# Fitting a nanobody to a Clostridium phage protein

An aspartate sits on a strand of our target, a phage protein from Clostridium beijerinckii, with tyrosines and a methionine nearby. In the starting design, a nanobody, the CDR3 loop ran past this charged residue. Everything said here about structures and binding comes from computational prediction rather than measurement.

Target sequence: MGTKMTIFFRKSTGDLADIIQGEQTMDMYGELKTDYELIYSFVVVDFDEYVMKNSRLFCIVDGKVKLKDVDELKKYM

Starting nanobody: EVQLLESGGGLVQAGDSLRLSCAASGRTFSILAMGWFRQAPGKEREFVAAIFLYSGTTYYADSVKGRFTISRDNAKNTVYLQMNSLKPEDTAIYYCAAVEPLSIYSNYEADAYDYWGQGTQVTVSS

Backbone model:
Amino acid sequence: MGTKMTIFFRKSTGDLADIIQGEQTMDMYGELKTDYELIYSFVVVDFDEYVMKNSRLFCIVDGKVKLKDVDELKKYM
Amino acid sequence: EVQLLESGGGLVQAGDSLRLSCAASGRTFSILAMGWFRQAPGKEREFVAAIFLYSGTTYYADSVKGRFTISRDNAKNTVYLQMNSLKPEDTAIYYCAAVEPLSIYSNYEADAYDYWGQGTQVTVSS
Repeated sequence: MGTKMTIFFRKSTGDLADIIQGEQTMDMYGELKTDYELIYSFVVVDFDEYVMKNSRLFCIVDGKVKLKDVDELKKYM
Repeated sequence: EVQLLESGGGLVQAGDSLRLSCAASGRTFSILAMGWFRQAPGKEREFVAAIFLYSGTTYYADSVKGRFTISRDNAKNTVYLQMNSLKPEDTAIYYCAAVEPLSIYSNYEADAYDYWGQGTQVTVSS
């Protein structure tokens, strides 16, 4: 699956946790899966090198990759 | 916390094979994946291969796909890199690396790996 990537994210906030090239599921966490499924989920999307290298700028909203509002966050810093 | 020890490097001729080993010790229960990076003189460290310890899933750089195989021995907390059909451009210091889960991991980016070995030299003469 060279054209896909899997983004693991915290369900409550959309914050990215891990990004893995290819199609993966929570099974990749092995014995940790049961605990991690309580907090994290995943989406499989088209491979995007910019998102992979700049993951801190993105989050997941309604199952989709979205830019965070970095400028809004900077107003309150 | 986690220590990584590489071995198996050396000087070989083009077309030869080598097998690198990386033994992990310490808090090895916290390792999601282990991998290999390499660095030639004057170049940046580049991704070679990775294996996910729980799923067994493997990833390879395009330049080594079909020639290199990464594998794991769960009982020994060791990963191996079998390097076949070696070429002069494979000459580099090979580094073992490891990453903890949920640390914003990207298997191709050196910055995403938490632990590193000291490296082992592989030299392939033409």

Numbering runs sequentially along each chain, without an antibody scheme. Residues belong to the binder unless marked as the target's.

## The tyrosine patch and its neighboring strand

We begin with Leu32 to His, Leu102 to His and Tyr108 to Thr. Leu32, in CDR1, lay against target Met28 and Tyr29. In CDR3, Leu102 met target Tyr29, Tyr36 and Tyr40, and Tyr108 hydrogen-bonded to target Gln21. Set against the starting design, this mutant was predicted to bind less well. It had no reliable placement, perhaps because histidine suited those hydrophobic surfaces poorly.

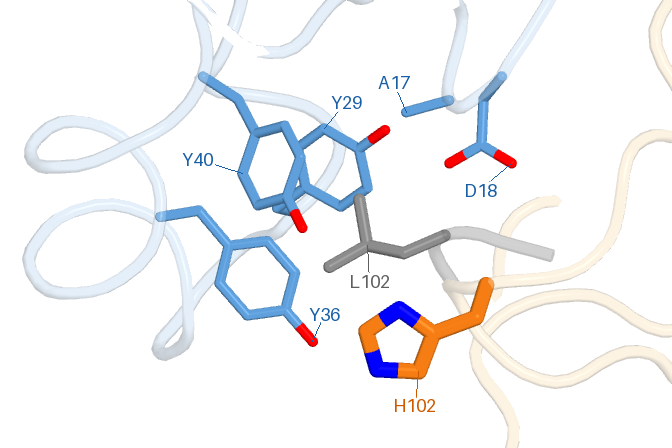
Leu102 to His, laid onto the earlier pose near target Asp18, Tyr29 and Tyr36, with the old side chain gray, the new one orange and target residues blue. Here and below, any dashes link polar atoms that lie close in one sampled model; the text goes by what most predictions agree on, which may be fewer bonds.

Next came Tyr54 to Phe and Ser55 to Thr in CDR2, with Pro101 to Gly. Tyr54 covered target Tyr29, Gly30 and Leu32, Ser55 met target Met28, and Pro101 rested on target Tyr29 and Tyr36. These substitutions likely disfavored complex formation. No dependable pose emerged, and losing proline's rigidity may have contributed.

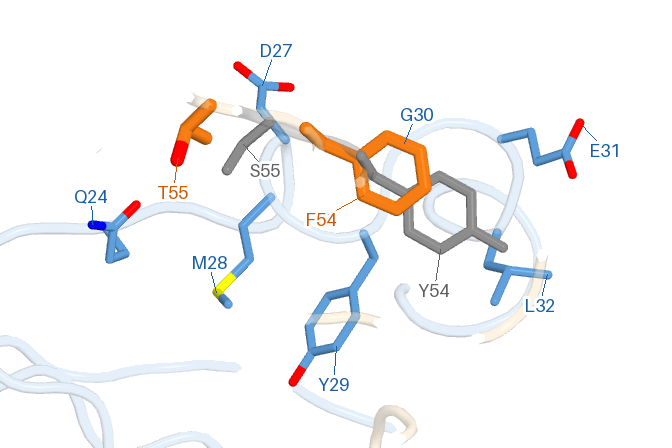
Tyr54 to Phe and Ser55 to Thr beside target Met28, Tyr29 and Gly30.

Another mutant combined Leu102 to Gly, Ile104 to Gly and Ser106 to Pro. The backbones of Leu102 and Ile104 bonded to target Asp18 and Ala17 respectively, while Ser106 grazed target Ile19 and Met52. Predicted affinity rose, making this the running best. The pose shifted: both glycines kept those bonds and Gly104 added one to target Ile19, though Tyr105 lost its backbone bonds and Pro106 had no steady partner. Glycine may have let the loop settle closer to the strand.

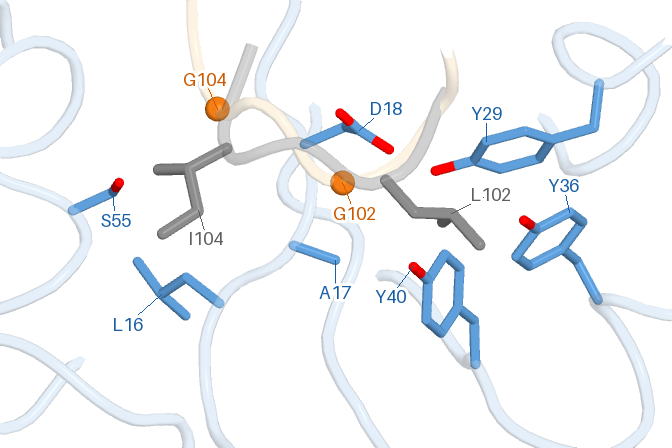
Leu102 to Gly and Ile104 to Gly near target Ala17, Asp18 and Tyr36.

On that background came Leu32 to Lys, Thr57 to Pro, Gly102 to Thr and Tyr105 to Phe. Leu32 and Gly102 held the contacts just described, Thr57 met target Ile20 and Gln24, and Tyr105 touched target Met52. The computed verdict was a steep decline. No convincing complex formed, possibly because lysine put a charge against the hydrophobic patch.

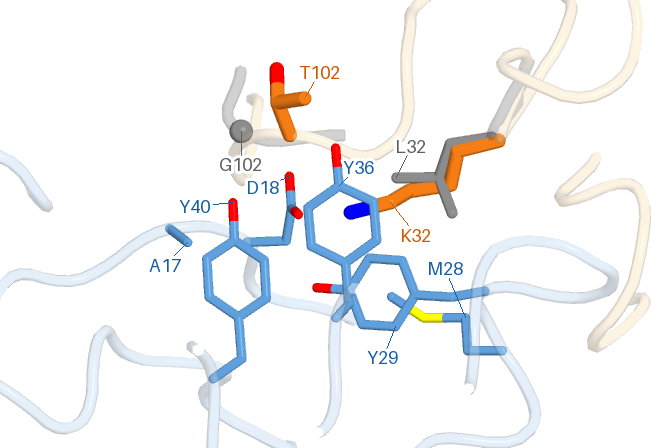
Leu32 to Lys and Gly102 to Thr, laid onto the earlier pose near target Asp18, Met28 and Tyr29.

Leu32 to Arg came with Ser55 to Thr and Pro101 to Ala. Leu32 and Pro101 shared target Tyr29, while Ser55 only brushed the target. Compared with the running best, modelled binding was far inferior. The pose was uncertain, so blaming another charge at position 32, or the missing proline, remains a guess.

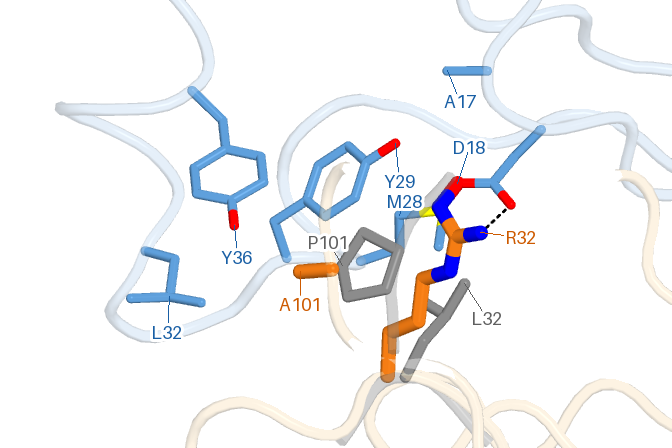
Leu32 to Arg and Pro101 to Ala around target Met28, Tyr29 and Tyr36.

Tyr54 to Phe returned, alongside Ser103 to Tyr, Tyr105 to Gly and Tyr108 to Asp. Tyr54 now spanned target Met28 to Gly30, Ser103's backbone bonded to target Asp18, and Tyr105 and Tyr108 met target Met52 and Lys53 respectively. The combination likely disfavored complex formation strongly. Without a trustworthy pose, no single cause could be identified.

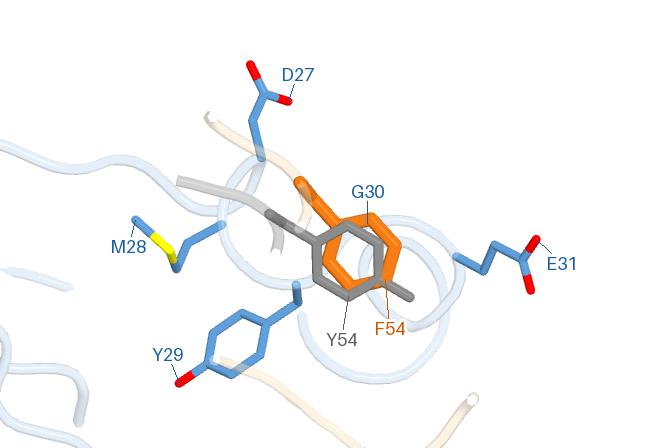
Tyr54 to Phe beside target Met28, Tyr29 and Gly30.

## Around the target's Asp18

Gly102 to Leu and Ser103 to Asp changed residues whose backbones bonded to target Asp18, while Tyr108 to Phe changed the contact with target Lys53. Predicted affinity fell sharply. The binder found no clear position. Leucine had been accommodated in the starting pose, but the new aspartate may have repelled the target's.

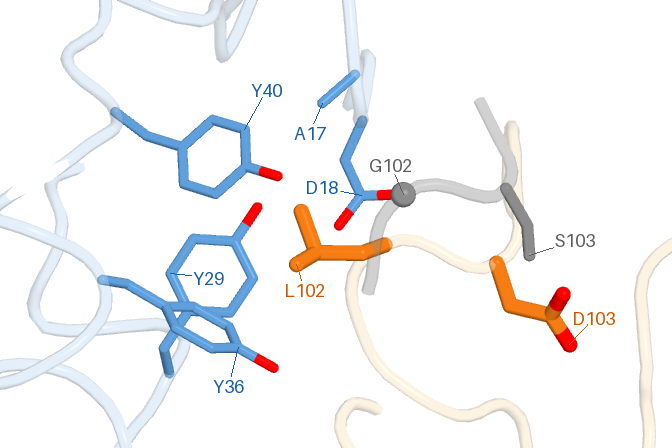
Gly102 to Leu and Ser103 to Asp near target Ala17, Asp18 and Tyr29.

Then came Phe52 to Tyr, Val99 to Lys and Glu109 to Asp. Phe52, in CDR2, lay on target Ile20 and Met28, while the other two had no steady partner. The prediction was a large improvement, and this became the running best. Tyr52 kept the ring's contacts, Asp109 stayed free, and Lys99 formed a salt bridge with target Asp18. That charge pairing is the most plausible explanation, although it was not tested alone.

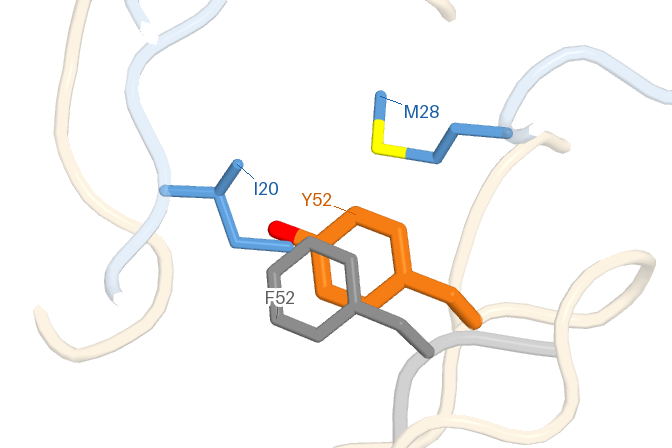
Phe52 to Tyr beside target Ile20 and Met28.

The following mutant carried Tyr54 to Leu, Tyr59 to Phe, Lys99 to Gln and Pro106 to Thr. Tyr54 covered target Tyr29 through Leu32, Tyr59 bonded to target Gln21's backbone, Lys99 paired with target Asp18, and Pro106 now touched target Ile19 and Met52. Against the running best, computed binding was much weaker. Thr106 kept its contacts, but Leu54 reached only target Gly30, and the hydrogen bond and salt bridge vanished. Each loss probably mattered.

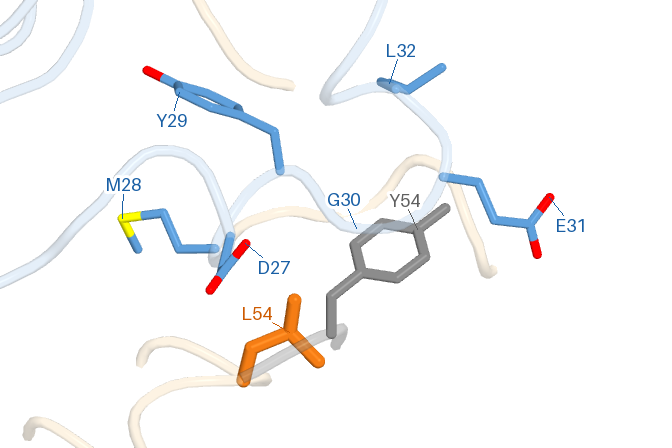
Tyr54 to Leu beside target Tyr29, Gly30, Glu31 and Leu32.

## The target's Met28 to Leu32 stretch

Phe29 to Trp and Thr57 to Asn altered residues that skimmed target Leu32 and Gln24, while Pro101 to Phe altered one nestled among target Tyr29, Leu32 and Tyr36. Together they likely worked strongly against complex formation. Trp29 had no steady contact, Asn57 bonded to target Gln24, and Phe101 reached as far as target Phe8 and Tyr40. Yet binder Leu32 left target Met28, suggesting that added bulk displaced neighboring loops.

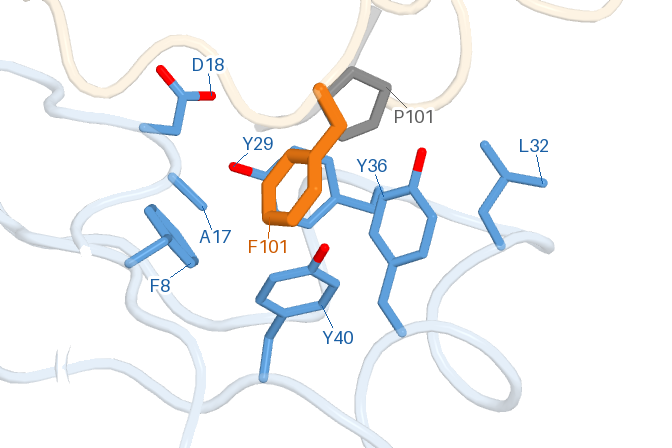
Pro101 to Phe among target Phe8, Tyr29, Tyr36 and Tyr40.

Ile31 to Val, Tyr54 to Arg and Pro106 to Ala followed. Ile31 grazed target Leu32, Tyr54 lay across this stretch, and Pro106 met target Ile19 and Met52. Modelled affinity dropped steeply. Val31 lost touch, and Ala106 gave up target Ile19. Arg54 kept the ring's partners and gained a salt bridge to target Glu31, but such an exposed pair may have been worth little.

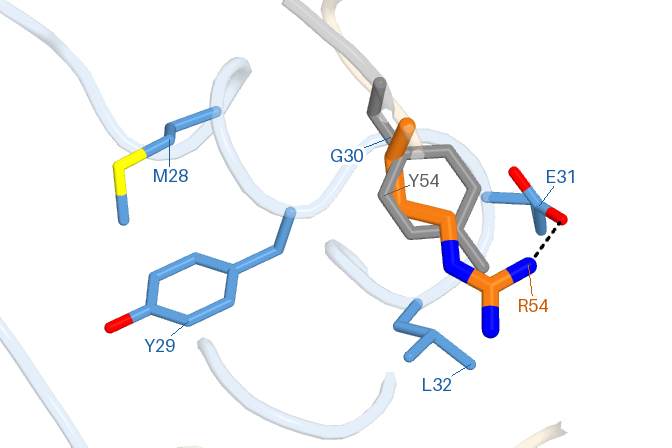
Tyr54 to Arg near target Tyr29, Glu31 and Leu32.

Leu32 to Met and Tyr52 to Asn changed residues sharing target Met28. With them came Gly102 to Asp, where the backbone held target Ala17 and Asp18, and Tyr105 to Val, whose ring now met target Arg56. The forecast was a severe decline. No credible pose remained, perhaps because a ring was lost and an acid faced target Asp18.

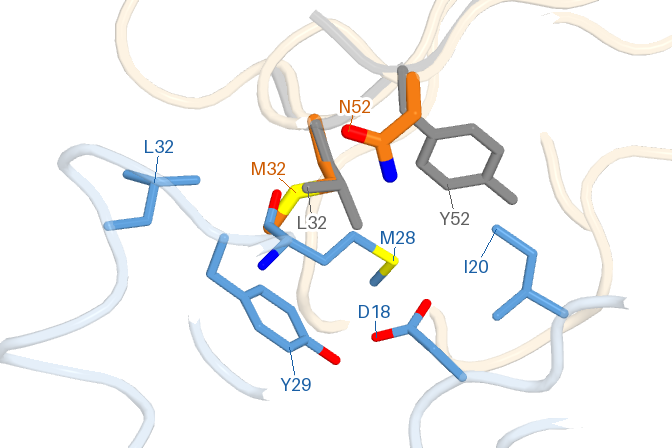
Leu32 to Met and Tyr52 to Asn, laid onto the earlier pose near target Ile20, Met28 and Tyr29.

Tyr59 to Phe, Tyr105 to His and Tyr108 to Leu replaced contacts with target Gln21, Arg56 and Met52 respectively. This mutant was predicted to bind far less well than the running best. Phe59 could not make the hydrogen bond, His105 made only glancing contacts, and Leu108 made no steady ones. Pro101 also left target Tyr29, suggesting a wider loosening.

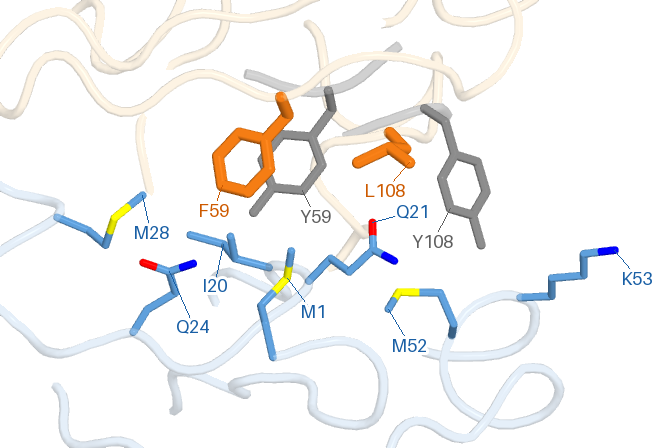
Tyr59 to Phe and Tyr108 to Leu with target Ile20, Gln21 and Met52.

Next were Phe29 to Lys, Ile31 to Leu, Leu32 to Met and Tyr52 to Glu. The first two skimmed target Leu32, and the others shared target Met28. The set likely hindered complex formation greatly. Positions 29 and 31 stayed marginal and Met32 kept leucine's partners, but Glu52 lost target Ile20. A carboxylate was probably a poor replacement for a ring on this nonpolar surface.

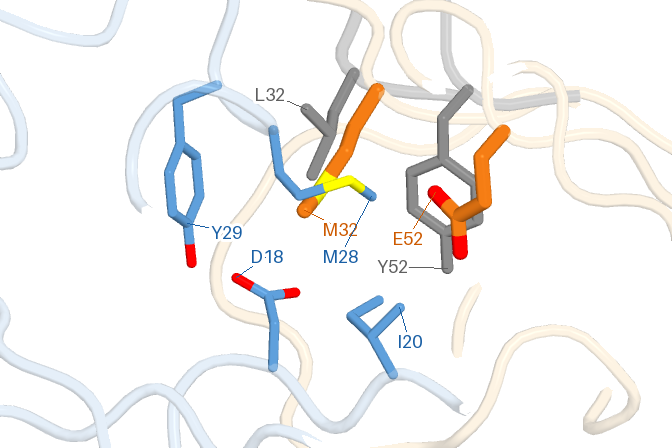
Leu32 to Met and Tyr52 to Glu near target Ile20, Met28 and Tyr29.

## Between the strand and the target's Met52 to Arg56 helix

Ser55 to Lys, Gly102 to Trp and Tyr105 to Thr changed a light contact with target Met28, a backbone link to the strand, and the ring on target Arg56. Computed affinity fell a long way. Lys55 reached target Asp27, and Trp102 lay among the target's aromatics, but Thr105 left target Arg56 and Tyr54 lost target Glu31 and Leu32. Filling the aromatic patch apparently came at the expense of fit elsewhere.

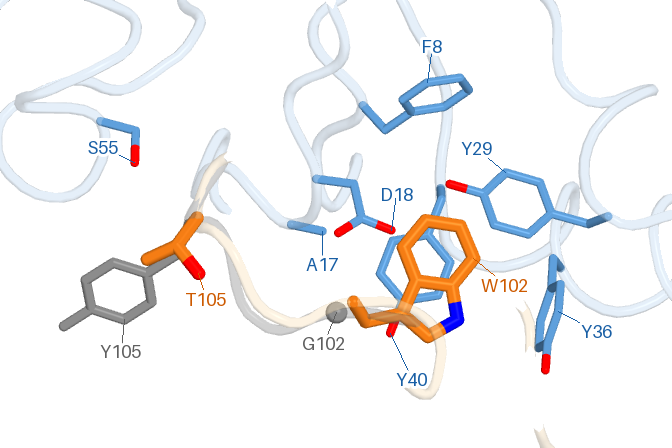
Gly102 to Trp and Tyr105 to Thr with target Asp18, Tyr29, Tyr36 and Ser55.

Leu32 to Phe and Tyr52 to Pro, both at target Met28, accompanied Gly104 to His, whose backbone had bonded to target Ala17 and Ser55. The prediction showed a large decline. The complex could not be placed reliably, and either crowding or the lost ring could have been responsible.

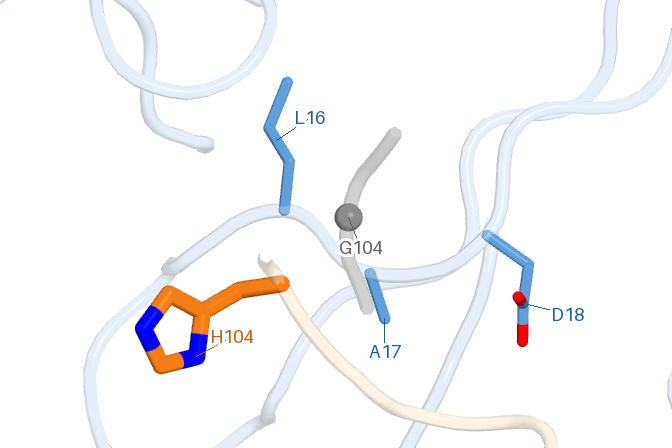
Gly104 to His beside target Leu16, Ala17 and Asp18.

Ile31 to Val, at the fringe, was then paired with Gly104 to Pro, at the strand, and Tyr108 to Thr, at target Met52. Measured against the running best in the model, predicted binding was far poorer. Val31 and Thr108 had no steady partners. Pro104 touched target Leu16 but lost the bond to target Ala17, probably because proline has no backbone NH to donate.

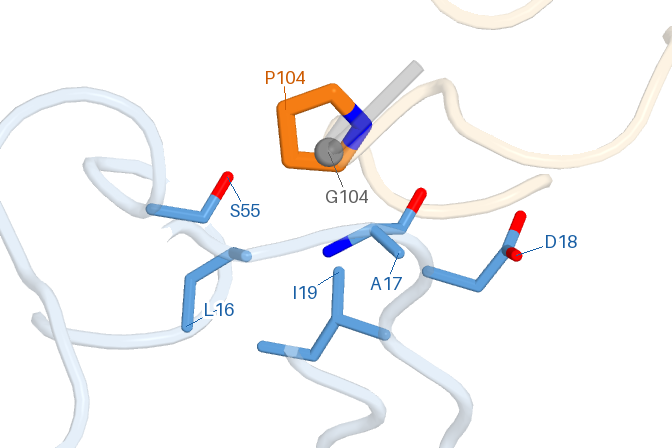
Gly104 to Pro near target Leu16, Ala17 and Ser55.

Another mutant joined Tyr54 to Phe, Tyr105 to Leu, Tyr108 to Phe and Asp114 to Asn. The tyrosines lay on target Tyr29 through Leu32, Arg56 and Met52 respectively, while Asp114 had no steady contact. These substitutions likely favored complex formation, and the mutant became the running best. Those contacts survived, Asn114 stayed free, Phe108 added target Lys53, and Asp109 and Asp111 formed salt bridges with target Arg56. The smaller Leu105 may have made room for them. Both phenylalanines had appeared in losing mutants, so context evidently mattered.

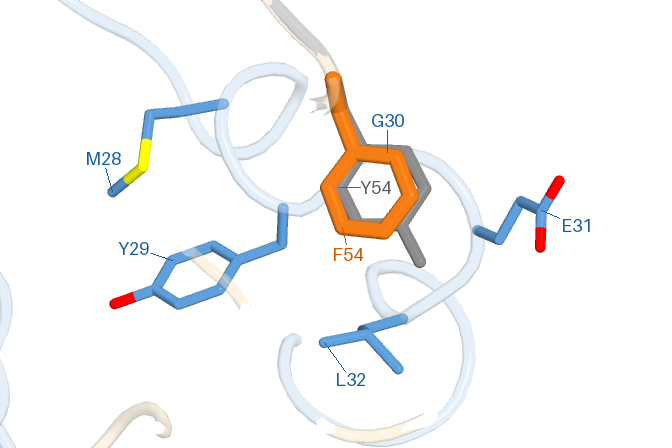
Tyr54 to Phe beside target Tyr29, Gly30, Glu31 and Leu32.

From there came Phe54 to Tyr, Gly104 to Ile, Leu105 to Gly and Asp109 to Glu. Phe54 covered its usual stretch, Gly104 bonded to target Ala17 and Ser55, and the other two engaged target Arg56. Predicted affinity fell heavily. Tyr54 lost target Leu32, the other new residues only brushed the target, and Gly102's backbone bonds disappeared. Isoleucine may have pushed the loop off the strand.

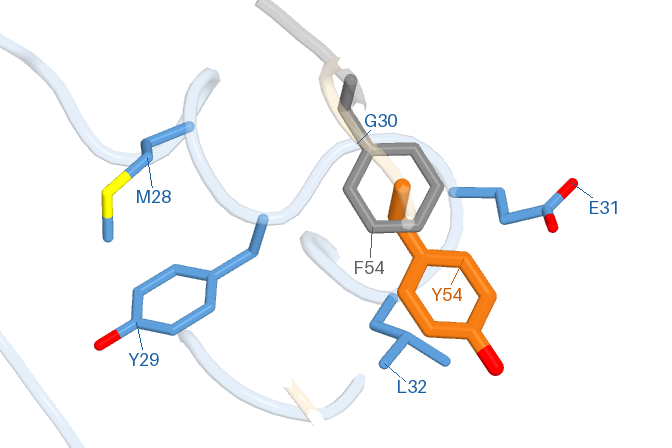
Phe54 to Tyr beside target Tyr29, Gly30, Glu31 and Leu32.

## What this target wants

The best design overall carried Tyr52, Phe54, Lys99, Gly102, Gly104, Leu105, Pro106, Phe108, Asp109 and Asn114 as its substitutions. It had a confidently modelled interface and was predicted to bind far better than the start.

Final nanobody: EVQLLESGGGLVQAGDSLRLSCAASGRTFSILAMGWFRQAPGKEREFVAAIYLFSGTTYYADSVKGRFTISRDNAKNTVYLQMNSLKPEDTAIYYCAAKEPGSGLPNFDADAYNYWGQGTQVTVSS

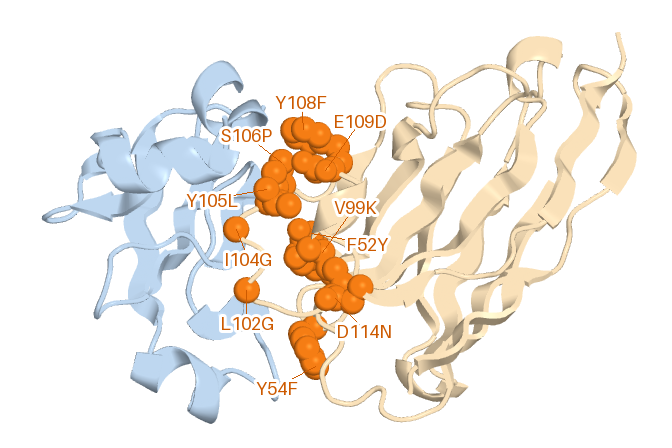
The whole final complex, with the target pale blue, the binder pale orange and side chains that differ from the start as orange spheres.

Because substitutions always came in groups, each preference is an inference. The predictions favored Leu32, Pro101 and aromatic rings at 52 and 54 around target Ile20, Met28 and Tyr29, with Tyr59 bonding to target Gln21's backbone. Along the strand, they favored glycines at 102 and 104, so that the backbone could bond to target Ala17 and Asp18, and a positive Lys99 opposite that aspartate. At the helix, they favored nonpolar Leu105, Pro106 and Phe108, with aspartates at 109 and 111 facing target Arg56.

The predictions disfavored mutants that replaced Leu32 or Pro101, removed the rings at 52 or 54, placed acids near target Asp18, or restored bulk at 102 or 104. Extra contacts from a large side chain did not make up for a disturbed fit elsewhere.